Student: The target is a fungal DUF1687-domain-containing protein, with this sequence: MFKRIFGEHGAKNVVTLFHKPSNEASTRVLTLLKQANAQSVAHATEDQASSHQAQNKAERTEFDLEVTEEPPTGDQLKSIMEYLGGSPSNVIQGASDESDALRRLKADANTFQRPLVVDWNQGKAVVGENESEILKLVRAIPKETGKA

The starting nanobody is: QVQLQESGGGLVQAGGSLRLSCAASGRNFSRLLMGWYRQAPGKEREFVATIVRGGSTSYADSVKGRFTISRDNAKNTVYLQMNSLKPEDTAVYYCAAFGNPPRFSRKDPSTIDYWGQGTQVTVSS

Tutor: All structures and binding effects here are model predictions, so experiments might show something different.

Student: Numbering each chain sequentially, the first candidate has F104E in the nanobody's CDR3. What happens?

Tutor: The modelled interaction gets much weaker. F104 only grazes the target's D75, yet with glutamate there is no reliable binding pose. A negative charge beside that aspartate may be to blame, or the loop may need the aromatic ring to hold its shape.

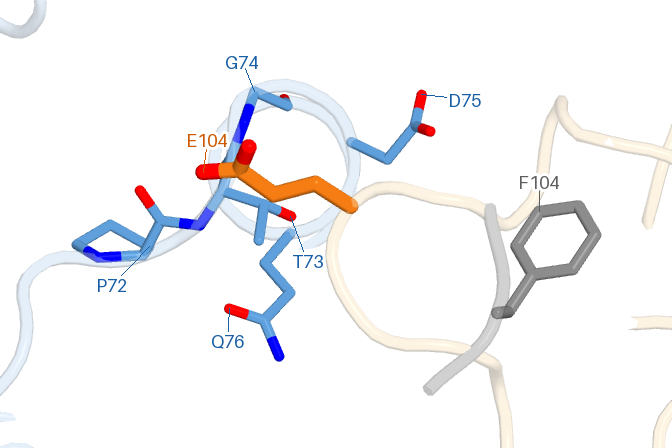
F104E overlaid on the starting pose near target residues P72 to Q76, with the old side chain gray, the new one orange and the target's residues blue. Throughout, dashed lines are the polar contacts of just the one model drawn; some don't hold up in repeat predictions, and the text doesn't count them.

Student: What about R53M in CDR2?

Tutor: It makes the modelled interaction much weaker. R53 forms a backbone-to-backbone hydrogen bond with the target's N121 and rests against P142, while the methionine candidate cannot be placed with confidence. Methionine has the same backbone groups, so those contacts don't readily explain the loss.

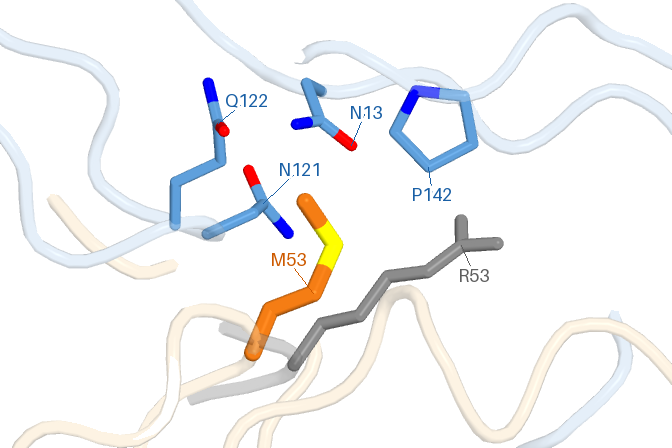
R53M with target residues N13, N121, Q122 and P142.

Student: How does R106F in CDR3 fare?

Tutor: The modelled interaction is far weaker. R106 forms salt bridges with the target's D75 and E82, lies against D75 and K78, and hydrogen-bonds to D75 through its backbone. Phenylalanine yields no dependable pose, probably because an uncharged ring cannot pair with those acidic side chains.

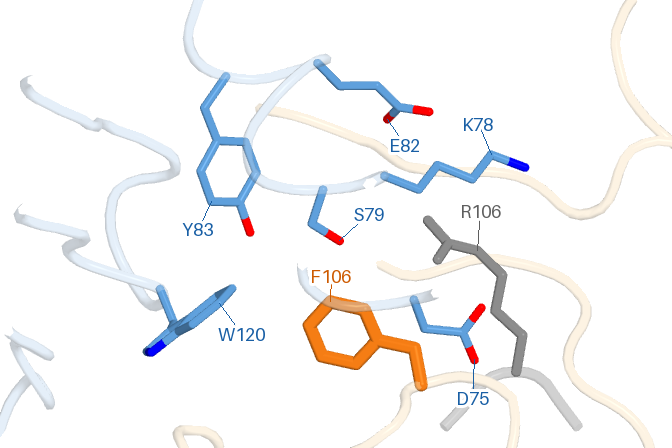
R106F with target residues D75, K78, S79 and E82.

Student: And R31D, in CDR1?

Tutor: Again the modelled interaction weakens sharply. The backbone of R31 hydrogen-bonds to the target's N121, whereas aspartate leaves the binding arrangement uncertain. Reversing the charge and shortening the side chain could both matter, but a backbone contact alone doesn't tell us why.

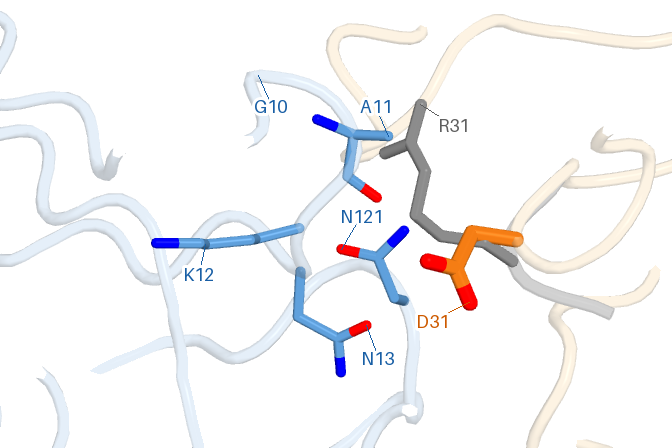
R31D overlaid on the starting pose, with target residues G10 to N13 and N121.

Student: What does P102A do in CDR3?

Tutor: The modelled interaction gets stronger, and this candidate becomes the baseline. Alanine keeps proline's packing against the target's V14 and W120 and its backbone hydrogen bond to Q76, giving up contact with E66. Elsewhere, the binder's R53 gains a hydrogen bond to the target's N13. Removing proline's ring may let the loop settle while keeping a small nonpolar group against that hydrophobic surface.

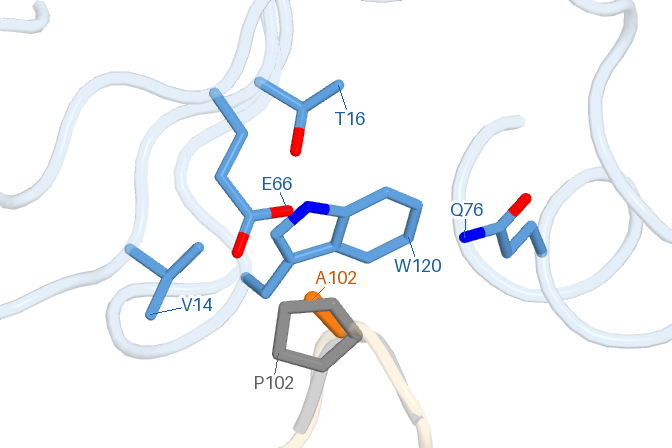
P102A with target residues V14, E66, Q76 and W120.

Student: With A102 in place, what comes of G54F in CDR2?

Tutor: A weaker modelled interaction. Glycine's backbone hydrogen bond with the target's N121 gives way to phenylalanine packing against P142. The binder's V52 gains contact with the target's G123, but R53 loses its bond to N13. The added packing apparently fails to repay the disturbance to the loop.

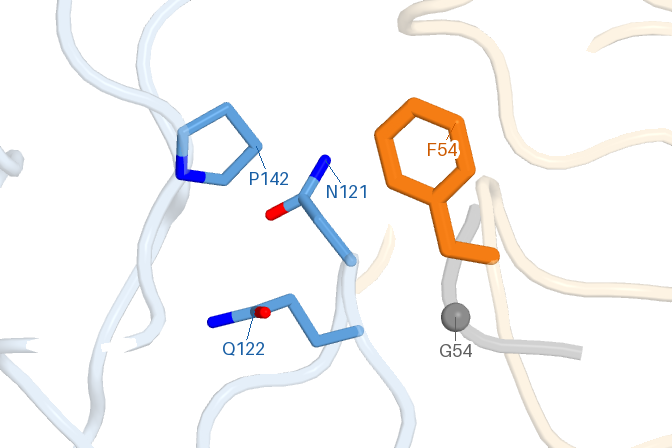
G54F with target residues N121, Q122 and P142.

Student: And S56Y, further along that loop?

Tutor: The modelled interaction gets weaker. Serine sits against the target's Y83, and tyrosine reaches both Y83 and E82, while the binder's R53 adds packing with the target's N121. These gains don't explain the decline, though the ring may be too bulky to fit comfortably.

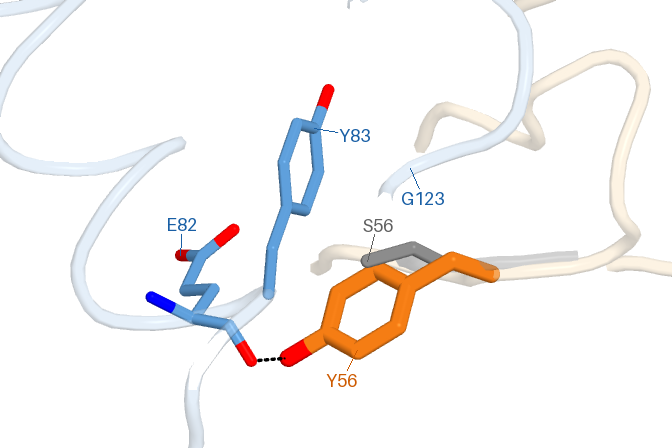
S56Y with target residues E82, Y83 and G123.

Student: Back at position 54, how does G54H compare with the baseline?

Tutor: Its modelled interaction is much weaker. Where glycine bonds to the backbone of the target's N121, histidine gives no trustworthy pose. Taken with G54F, this suggests that the loop needs glycine's small size or its freedom to bend.

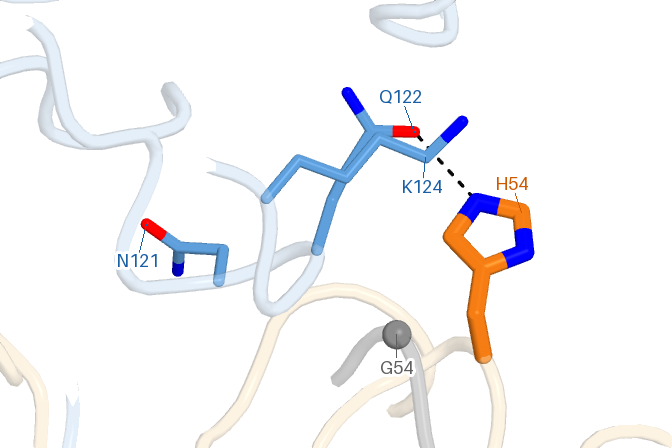
G54H with target residues N121, Q122 and K124.

Student: What is the effect of V52D, also in CDR2?

Tutor: It greatly weakens the modelled interaction. In the baseline, valine leans on the target's N121, and with aspartate no convincing complex emerges. A charged group is costly to shield from water, which may make it a poor substitute for this compact nonpolar residue.

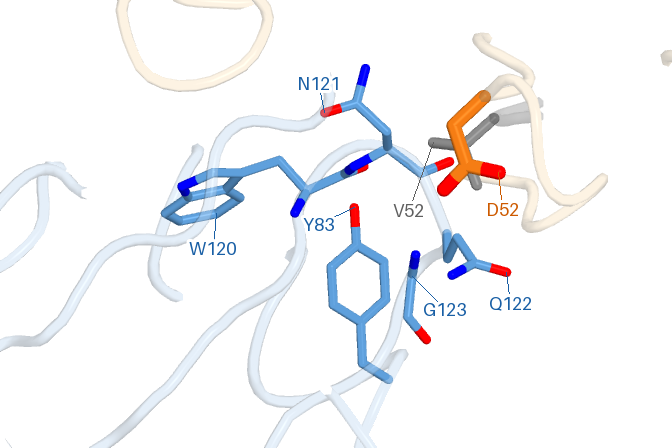
V52D with target residues Y83 and W120 to G123.

Student: What about N100Q in CDR3?

Tutor: The modelled interaction comes out weaker. Asparagine just brushes the target's R4 and V14, and glutamine makes no consistent contact. The bond from the binder's R53 to the target's N13 also disappears, so the longer side chain may act indirectly, by altering how the loops sit.

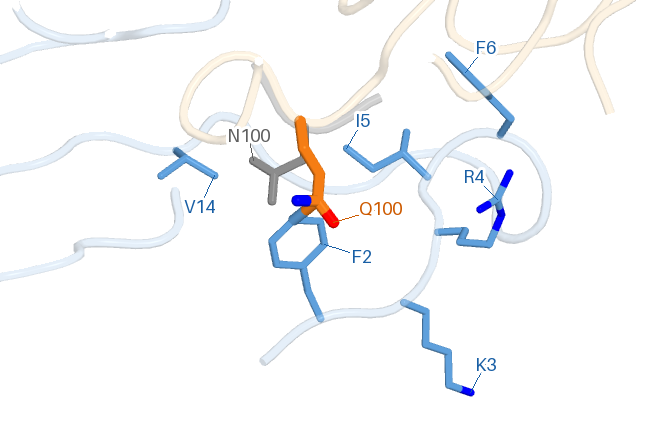
N100Q with target residues F2 to F6 and V14.

Student: How does R106H turn out?

Tutor: That mutation weakens the modelled interaction. Histidine still touches the target's D75 and bonds to it through its own backbone. It loses arginine's salt bridges to D75 and E82, the packing against K78, and the hydrogen bonds to S79 and the D75 backbone. Shorter and mostly uncharged, it seems, like phenylalanine, unable to span this acidic patch.

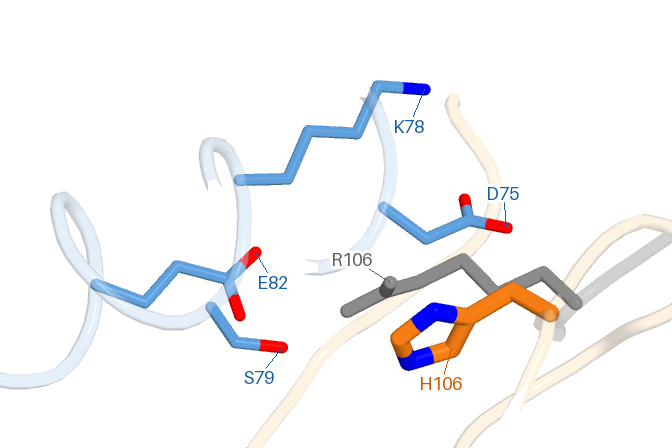
R106H with target residues D75, K78, S79 and E82.

Student: And S58K in CDR2?

Tutor: The modelled interaction becomes far weaker. Serine hydrogen-bonds to the target's E82, but the lysine candidate has no well-defined pose. Although opposite charges usually attract, lysine may be too long here, or may interfere with the binder's R106, which already pairs with E82.

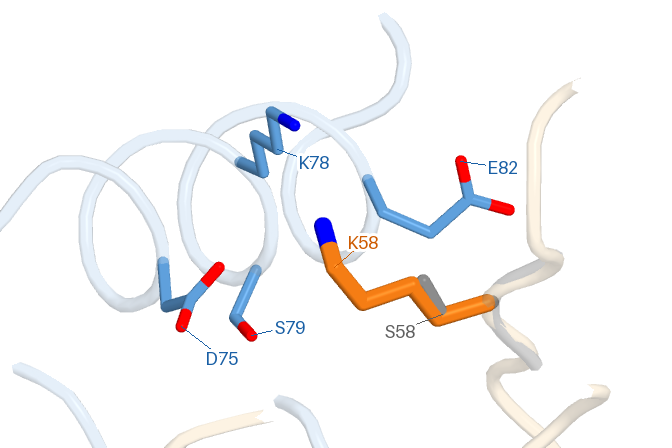
S58K with target residues D75, K78, S79 and E82.

Student: What does R53M do on the baseline that carries A102?

Tutor: Here the modelled interaction gets stronger, so M53 joins the baseline. Methionine gives up the hydrogen bond to the target's N13, keeps the backbone bond with N121, and packs against N121 as well as Q122 and P142. The pose shifts, and the binder's R31 now touches the target's K12 and hydrogen-bonds to N13 and the P142 backbone. Meanwhile, the binder's V52 and G54 lose their contacts with N121.

The fuller engagement of R31 may account for the gain. Only P102A separates this candidate from the earlier R53M one, so a mutation's predicted effect can reverse with a change in another loop.

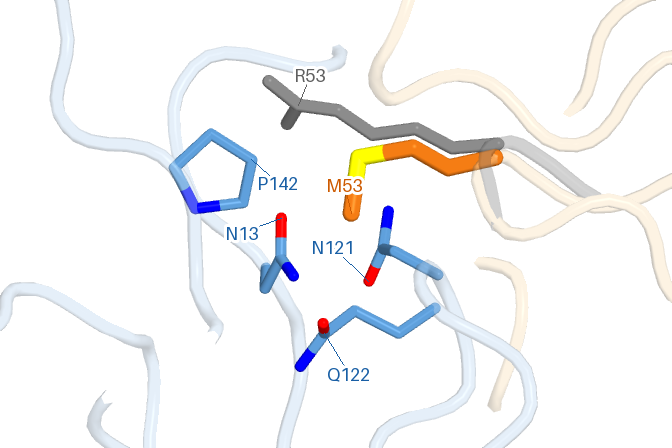
R53M with target residues N13, N121, Q122 and P142.

Student: From there, what happens with V52L?

Tutor: The modelled interaction is much weaker. Valine now rests against the target's Y83, and so does leucine. However, the binder's S56 loses contact with Y83, and its R106 loses both packing against the target's D75 and a bond to that residue's backbone. The larger side chain may push other parts of the interface out of position.

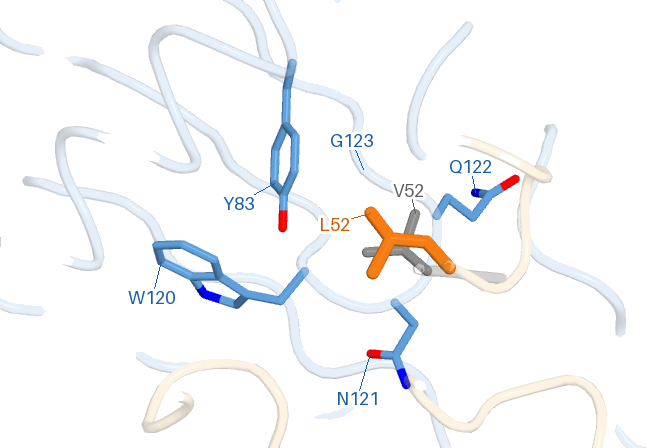
V52L with target residues Y83 and W120 to G123.

Student: How about S56V?

Tutor: It strengthens the modelled interaction and is carried into the baseline. Serine touches only the target's Y83, whereas valine fits against E82, Y83 and G123. The binder's R31 also picks up contact with the target's A11. Given the tyrosine result, this site seems to suit a compact nonpolar group better than a large ring.

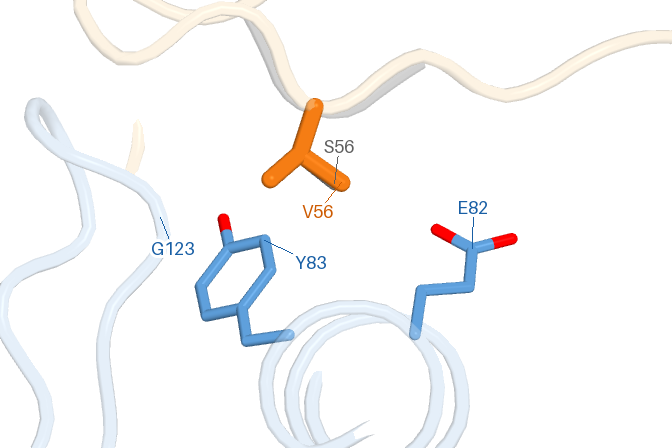
S56V with target residues E82, Y83 and G123.

Student: What does S58D do to that baseline?

Tutor: The modelled interaction weakens. Serine's hydrogen bond to the target's E82 is replaced by a negative charge close to that glutamate, which probably repels it. The binder's Y114 gains contact with the target's H9, while its R106 stops packing against D75.

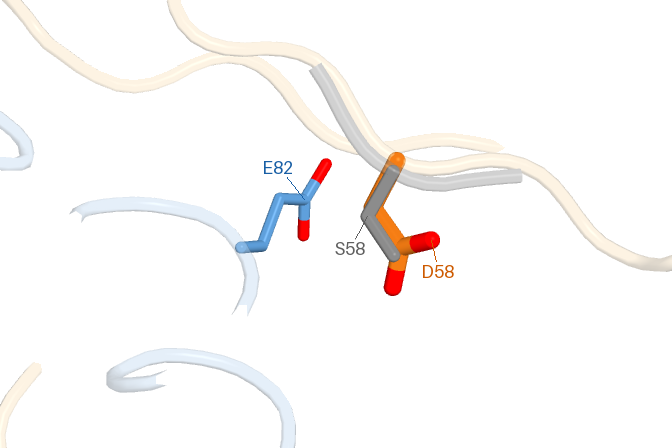
S58D with target residue E82.

Student: And S58N, at the same position?

Tutor: The modelled interaction is far weaker than the baseline's. Asparagine touches the target's E82 without keeping serine's hydrogen bond, and the binder's R106 loses its salt bridge to E82. Positive, negative and neutral replacements all do poorly, which suggests that serine's small size and hydroxyl placement are what count.

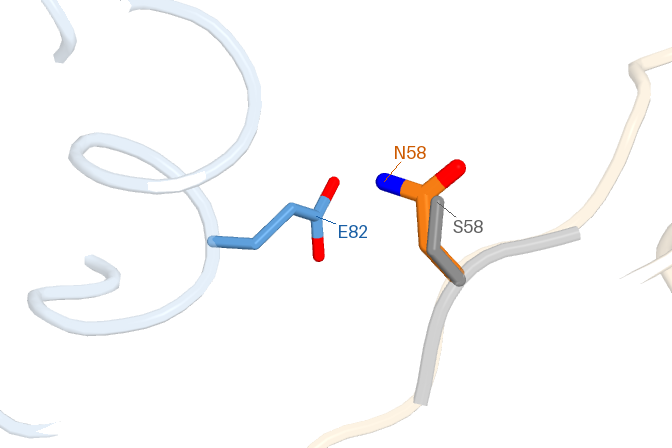
S58N with target residue E82.

Student: Which candidate is best overall?

Tutor: The one combining P102A, R53M and S56V. Its modelled interaction is much stronger than the starting design's, and its interface is predicted with confidence. Its sequence is: QVQLQESGGGLVQAGGSLRLSCAASGRNFSRLLMGWYRQAPGKEREFVATIVMGGVTSYADSVKGRFTISRDNAKNTVYLQMNSLKPEDTAVYYCAAFGNPARFSRKDPSTIDYWGQGTQVTVSS

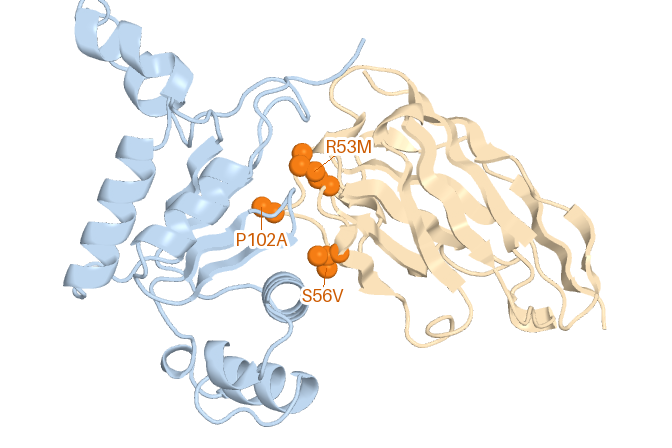
The whole final complex, with the target pale blue, the binder pale orange and the side chains of M53, V56 and A102 as orange spheres.

Student: So what does this target want from a binder?

Tutor: The predictions favor long, positive side chains facing its acidic residues, with the binder's R106 bridging D75 and E82 and its R103 pairing with E66. Small hydroxyl residues support them, as S58 bonds to the target's E82 and S105 to D75. In CDR1, they favor arginine at 31, which lies along the target's G10 to K12 and bonds to N13 and the backbones of A11 and P142.

The packing positions favor nonpolar side chains of closely matched size: valines at 52 and 56 against the target's Y83, and alanine at 102, beside P101, against its W120. Methionine at 53 fits against the target's N121, Q122 and P142, but is favored only once A102 is present. Glycine is preferred at 54, where it ends up bonding backbone to backbone with the target's Q122.

The predictions argue against acidic residues at binder positions 31, 52, 58 and 104, aromatic rings at 54, 56 and 106, and even modest enlargement at 52, 58 or 100. They favor added contact where it leaves the surrounding interface well seated, especially around the target's D75 and E82.